# Antibody mutations against the Doc2 alpha C2 domain

A tryptophan, the largest of the amino acids, sits on a β-strand of this target, a C2 domain of human double C2-like domain-containing protein alpha (Doc2 alpha). The binder is an antibody Fv. Every interface described is a computed model, and every effect on binding is predicted, not measured.

Target sequence: ERGRILLSLSYSSRRRGLLVGILRCAHLAAMDVNGYSDPYVKTYLRPDVDKKSKHKTCVKKKTLNPEFNEEFFYEIELSTLATKTLEVTVWDYDIGKSNDFIGGVSLGPGARGEARKHWSDCLQQPDAALERWH

Starting antibody: VH: EVQLVQSGAEVKKPGSSVKVSCKASGGNFRLDAFSWVRQAPGQGLEWMGVIMLIPELINYAQKFQGRVTITADESTSTAYMELSSLRSEDTAVYYCARKDFTGSREIYWGQGTLVTVSS VL: NFMLTQPHSVSESPGKTVTISCTRSSGSIGRGSVQWYQQRPGSAPTTVIYENSYRGSGVPDRFSGSIDSSSNSASLTISGLKTEDEADYYCQSSDKKKFISVFGGGTKLTVL

In silico complex, binder last:
Amino acid sequence: ERGRILLSLSYSSRRRGLLVGILRCAHLAAMDVNGYSDPYVKTYLRPDVDKKSKHKTCVKKKTLNPEFNEEFFYEIELSTLATKTLEVTVWDYDIGKSNDFIGGVSLGPGARGEARKHWSDCLQQPDAALERWH
Amino acid sequence: EVQLVQSGAEVKKPGSSVKVSCKASGGNFRLDAFSWVRQAPGQGLEWMGVIMLIPELINYAQKFQGRVTITADESTSTAYMELSSLRSEDTAVYYCARKDFTGSREIYWGQGTLVTVSS
Amino acid sequence: NFMLTQPHSVSESPGKTVTISCTRSSGSIGRGSVQWYQQRPGSAPTTVIYENSYRGSGVPDRFSGSIDSSSNSASLTISGLKTEDEADYYCQSSDKKKFISVFGGGTKLTVL
């Protein structure tokens, strides 16, 4: 019953950067009385010193199991990437200034469990696309 | 498992400040929300405010705006609530509550901290 | 700036079913998730229901939560009442757009 997100990570040696695939979510918490949410996903690569690392997916309407299949690219050397944290957060879109936070995952050197393993495997296997649920 | 341990009881004089800590274990501190709630003797629960590190959000109940400061220290996994310009009506048990966004999505409560304000 | 109104007290016999209401004064009850907390004297609150209808860890399935949009209210229902259910019960909800949270005034449940 726990919400989950399917992420793909791949470091492209040719493009010299990280490809982050936001594939889909399952079993997200409902954020309205009708039992649905309008989810979208944001990513940041922290520290975000240039304030350029924000990516977001399109909003998927009225679903707890959105399929995004969107990919974001972060131009960054592998050695620098090893020190960064990828923050992936899921939100419910509402008309207005702010939206409800549904949940998230952080991947990076400080992560634990599946998040840590996914991050480590990505860094150790350049050019492999690694898909994991979180 | 998620656990919250709060600092011990305090006795304060009117006009002073108190800072209550809430040490969290388990879960993901950075992705959780921490709320502060107080309960005066014989009274109900009263929300004071919330801090979230993701998103970067701090919000206070209007009643406490200007007197309360809520902070978090990720390196020690500890949330704090400081209430200034204490009055006798601030005598209460102060609770922290944590919503676990990365796991169960349940809300967990600390054991409470009694703050007594008397001359 | 909304209020949550609960009955001050309810009572019922062991084995029976009780429902505690929580009515929102302004804005739709659906604008925020509703939680229910149990508090016994001298103890910290514990979570019975979170996000409208999910039971907290270790909470028996005789506890259930629901939302009624037509009366703009939430309800906590306890079936098969036991004497250990005697406690204060609080509802809580928030406003997603204002990032504020509100508690109901609490309901004292007596099991006679």

H: and L: mark the antibody's heavy and light chains, and unprefixed residues belong to the target. Numbering is sequential along each chain. Each mutant is made from, and compared with, the current lead, initially the starting antibody.

## CDR-H2 and the light-chain loops

Problem: Does H:P55F weaken the predicted interaction?

Solution: Yes, probably, so proline stays in CDR-H2. Neither antibody can be placed reliably on the target, so contacts offer no explanation.

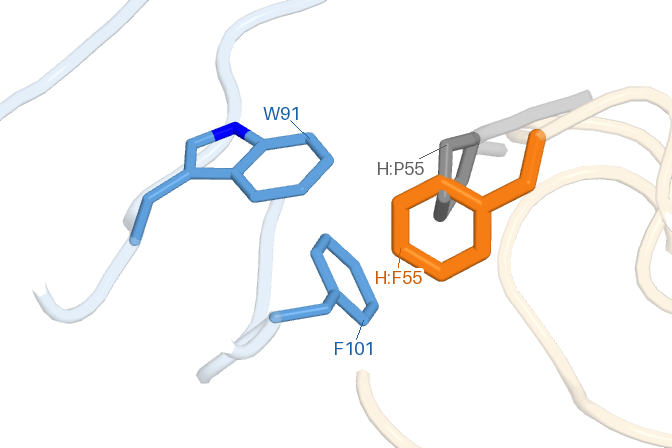
H:P55F is shown with target W91 and F101, with the old side chain gray, the new one orange and target residues blue. These views use one predicted model apiece and draw its polar contacts as dashes; the text goes by what most predictions agree on, which may be fewer bonds.

Problem: Is L:Y54L + L:K96W a predicted improvement over the current lead?

Solution: No, it is a step backward and is dropped. CDR-L2 loses an aromatic ring and CDR-L3 trades a charge for one. Without a dependable model or separate mutants, neither mutation can be blamed.

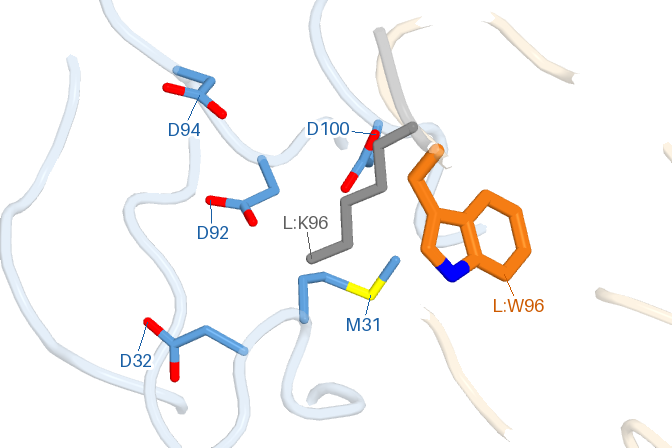
L:K96W is shown with target M31, D32, D92, D94 and D100.

Problem: State whether H:P55I is favourable or unfavourable for predicted binding.

Solution: Favourable, and it becomes the current lead. The antibody now takes up a well-defined position, with H:I55 against W91 and F101. Isoleucine may fit these rings better than a bulky phenylalanine, while removing proline may free the loop.

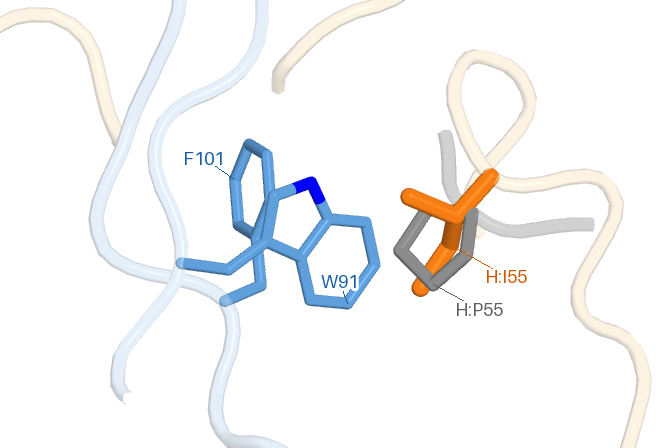
H:P55I is shown with target W91 and F101.

## Charged residues around the site

Problem: How does L:K96R change predicted affinity?

Solution: It probably leaves it unchanged, so lysine stays. The lysine forms a salt bridge with D100. The arginine, with the antibody shifted, instead touches M31 and hydrogen-bonds to the A30 backbone, apparently an even trade.

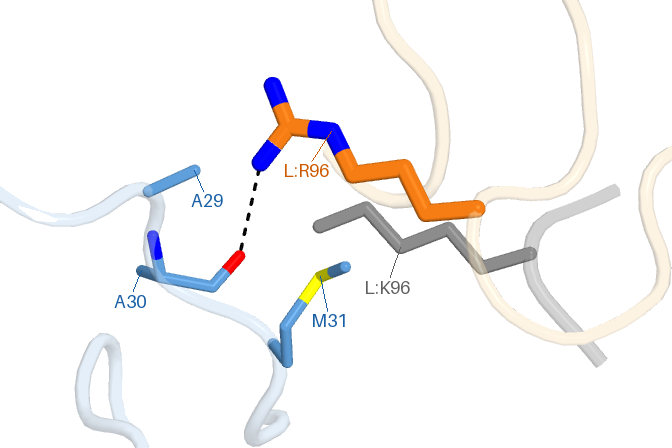
L:K96R is shown with target A29, A30 and M31, with the old antibody overlaid on the new pose.

Problem: Would H:G103E + L:N52Y be a stronger or a weaker candidate?

Solution: Neither; it is predicted to be equivalent and is not kept. In CDR-H3, glutamate forms a salt bridge with R2, which glycine only grazes. In CDR-L2, tyrosine reaches V33, whereas asparagine has no lasting partner. However, H:I54 leaves T89 and F101, which may cancel these gains.

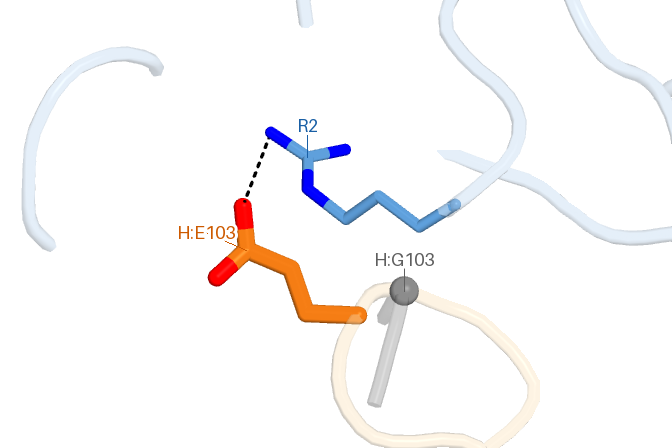
H:G103E is shown with target R2, with the old antibody overlaid on the new pose.

Problem: Is L:K97E likely to strengthen binding?

Solution: No, it is predicted to be neutral, and the current lead stands. This CDR-L3 mutation turns a like-charge encounter with target K97 into a salt bridge. But a backbone hydrogen bond to S98 disappears and the positive L:R31 now lies near target K97, perhaps offsetting the benefit.

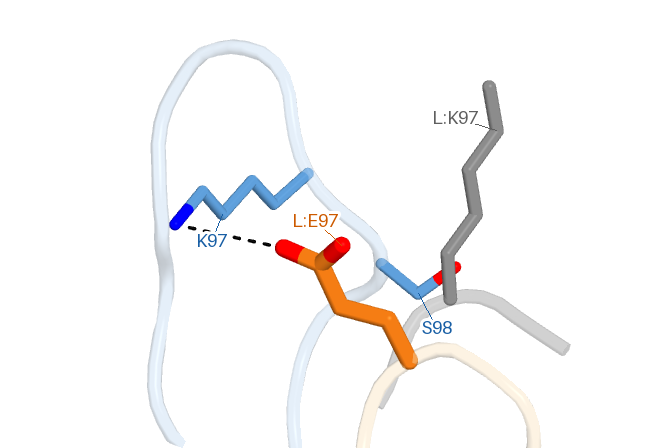
L:K97E is shown with target K97 and S98.

## CDR-H2 on the strands

Problem: Does H:E56W weaken the modelled interaction?

Solution: Yes, so glutamate stays. Its salt bridge with R46 gives way to a tryptophan that finds no stable partner. The antibody also shifts, and H:F101 loses I102 and G103. The charge pair plausibly helps hold the antibody in register.

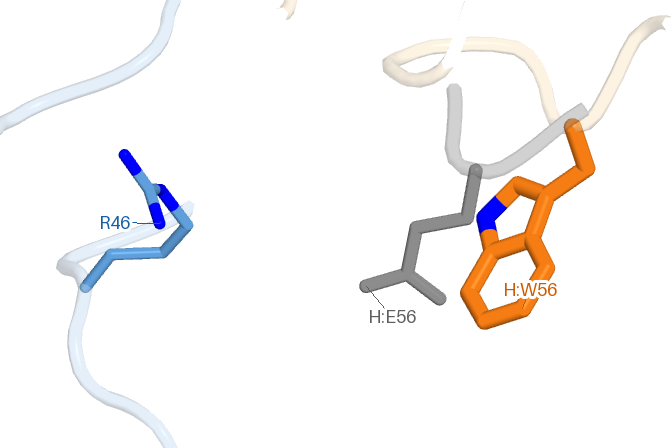
H:E56W is shown with target R46.

Problem: Is H:I54V + H:I55A an improvement over the current lead?

Solution: Yes, a predicted improvement, and both mutations carry forward. H:I54 lies against E87, T89 and F101, whereas valine meets W91 and F101. H:A55 keeps W91 but gives up F101, and H:L31 gains E87. Smaller side chains may seat the loop more comfortably on the rings, though the two effects cannot be separated.

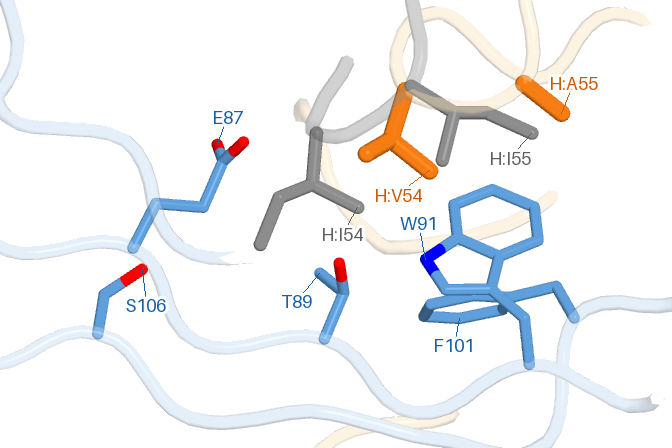
H:I54V + H:I55A is shown with target E87, T89, W91, F101 and S106.

## The light chain and the aspartates

Problem: State whether L:K96R + L:F99K is favourable or unfavourable for predicted binding.

Solution: Favourable, and this mutant takes the lead. Beforehand, L:K96 rests on M31 and hydrogen-bonds to its backbone. Arginine preserves both contacts and adds salt bridges with D92 and D100. L:K99 also pairs with D100, replacing an unengaged phenylalanine. Added positive charge seems to suit this acidic patch. Arginine alone looks neutral in an earlier lead, so any benefit from it may depend on its surroundings.

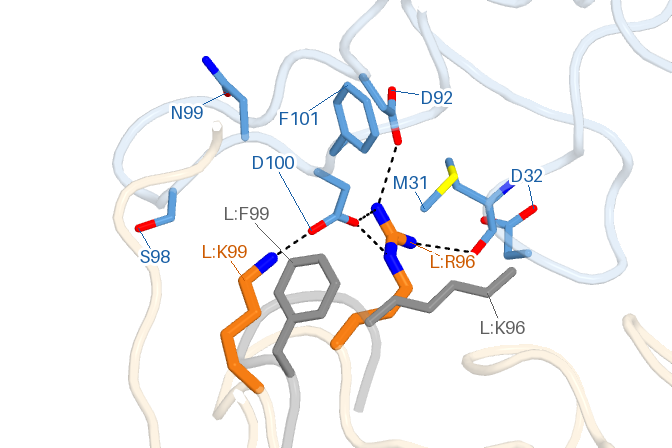
L:K96R + L:F99K is shown with target residues including M31, D32, D92 and D100.

Problem: How does L:R31S change computed affinity?

Solution: It probably leaves it unchanged, and is not adopted. This CDR-L1 arginine only brushes M31 and D32, and serine brushes those and V33. There seems to be little to lose.

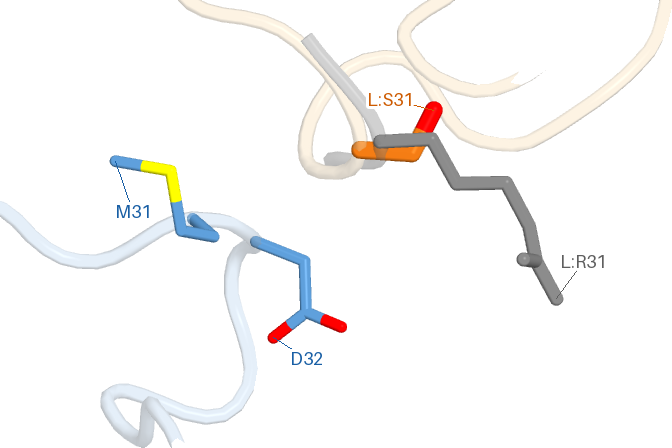
L:R31S is shown with target M31 and D32.

## Across the strands and loops

Problem: Would H:V54K be a stronger or a weaker candidate?

Solution: Far weaker, by prediction, so valine stays. Valine rests on F101. Lysine touches W91 but brings its positive charge close to R46. The antibody shifts, and H:R30 loses its packing against R46 and E87. Repulsion and the cost of placing a charge on a hydrophobic surface are likely causes.

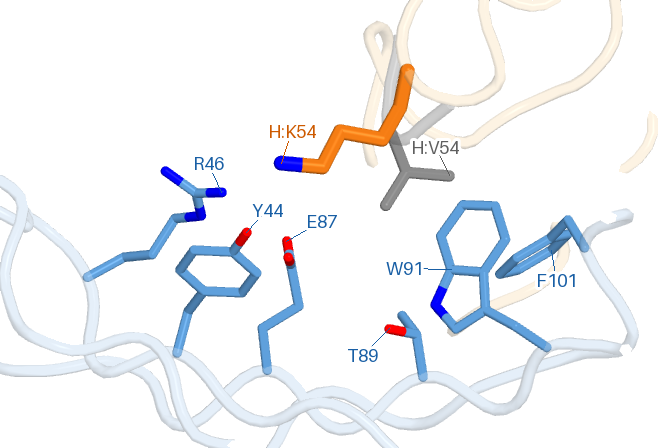
H:V54K is shown with target Y44, R46, E87, T89, W91 and F101.

Problem: Is L:K99R likely to strengthen binding?

Solution: No, it is predicted to weaken it, and lysine remains. Both side chains pair with D100, but in the mutant L:R96 loses its salt bridges with D92 and D100. A second broad guanidinium group may crowd the first away from the aspartates.

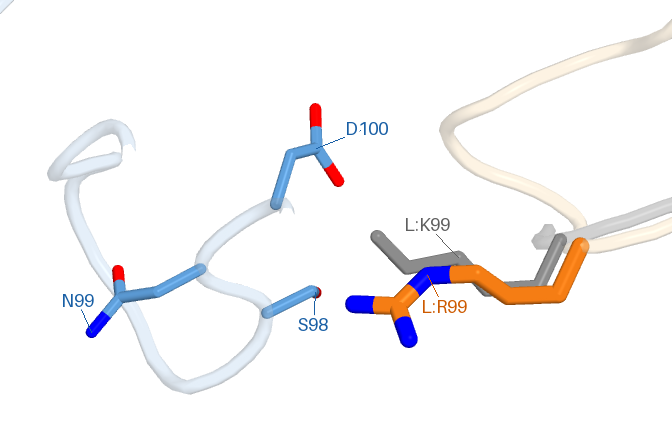
L:K99R is shown with target S98, N99 and D100.

Problem: Does H:R30W weaken the predicted interaction?

Solution: No, it is essentially unaffected, and the current lead stands. This CDR-H1 arginine lies against R46 and E87, near the like charge of one and salt-bridged to the other. Tryptophan touches both and adds Y44. Relief from repulsion may balance the lost bridge and some lost packing by H:L31 and H:V54.

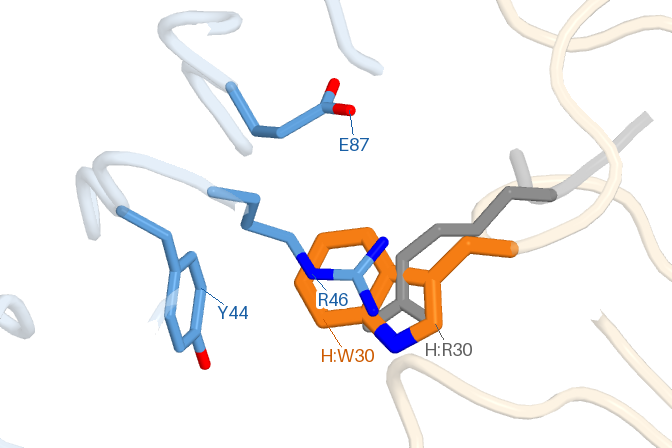
H:R30W is shown with target Y44, R46 and E87.

Problem: Is H:M52L an improvement over the current lead?

Solution: Yes, it is predicted to bind better and is kept. Both CDR-H2 side chains contact target F101, but with leucine H:F101 gains a backbone-to-backbone hydrogen bond with G104, and H:T102 settles against that glycine. The shorter, branched side chain may let CDR-H3 approach the strand.

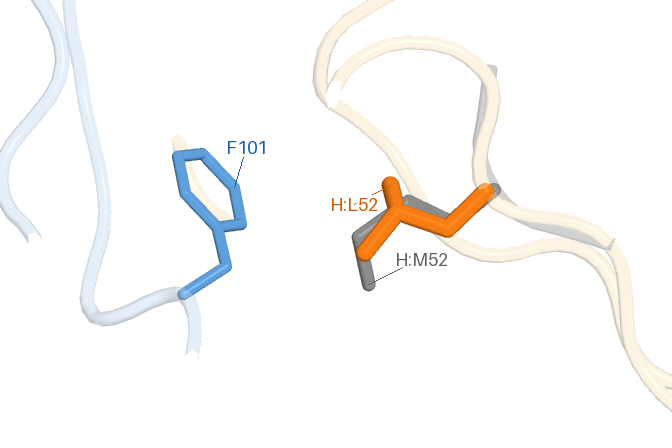
H:M52L is shown with target F101.

Problem: State whether L:R31K is favourable or unfavourable for predicted binding.

Solution: Slightly favourable, and it joins the current lead. Arginine holds no persistent contact, while lysine forms a salt bridge with D32. Since serine does about as well as arginine, a charge here seems useful only when it meets a partner.

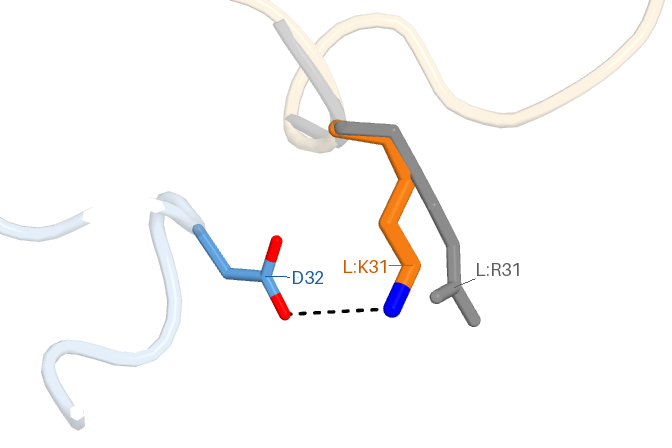
L:R31K is shown with target D32.

Problem: How does H:A55Y change predicted affinity?

Solution: It lowers it, so alanine stays. Tyrosine retains W91, reaches N99 and hydrogen-bonds to its backbone. However, H:V54 loses W91 and L:K31 loses its bridge with D32. As phenylalanine also suggests, a ring here may be too bulky, even when it makes contacts of its own.

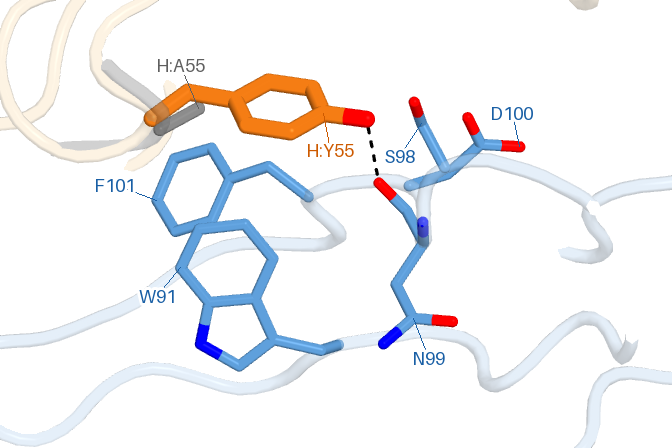
H:A55Y is shown with target W91, S98, N99, D100 and F101.

## The whole interface

The best design carries H:M52L + H:I54V + H:P55A + L:R31K + L:K96R + L:F99K and is predicted to bind far better than the start, with a confidently modelled interface.

Its sequence: VH: EVQLVQSGAEVKKPGSSVKVSCKASGGNFRLDAFSWVRQAPGQGLEWMGVILLVAELINYAQKFQGRVTITADESTSTAYMELSSLRSEDTAVYYCARKDFTGSREIYWGQGTLVTVSS VL: NFMLTQPHSVSESPGKTVTISCTRSSGSIGKGSVQWYQQRPGSAPTTVIYENSYRGSGVPDRFSGSIDSSSNSASLTISGLKTEDEADYYCQSSDRKKKISVFGGGTKLTVL

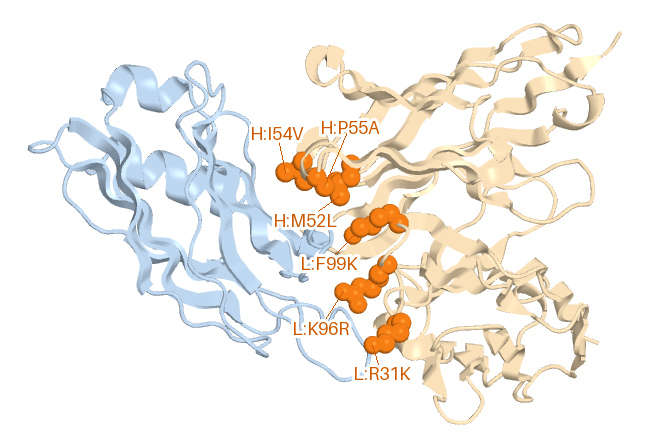
The whole complex is shown with the target pale blue, the antibody pale orange and side chains that differ from the start as orange spheres.

On the target's W91 and F101, the predictions favour compact aliphatic side chains: H:L52, H:V54 and H:A55. H:L31 and H:F101, neither mutated here, extend this hydrophobic contact, while CDR-H3 hydrogen-bonds to the strand backbone. Nearby, the acidic H:E56 is preferred to tryptophan.

Facing D32, D92 and D100, the predictions favour positive charges of particular shapes: L:R96 together with L:K99, and a small contribution from L:K31. Additional salt bridges to R2 or target K97 come with no net gain.

The predictions argue against lysine at H:54, aromatic rings at H:55, tryptophan at H:56 and arginine at L:99 beside L:R96. They favour side chains that meet their own partners while leaving the aromatic and acidic patches engaged.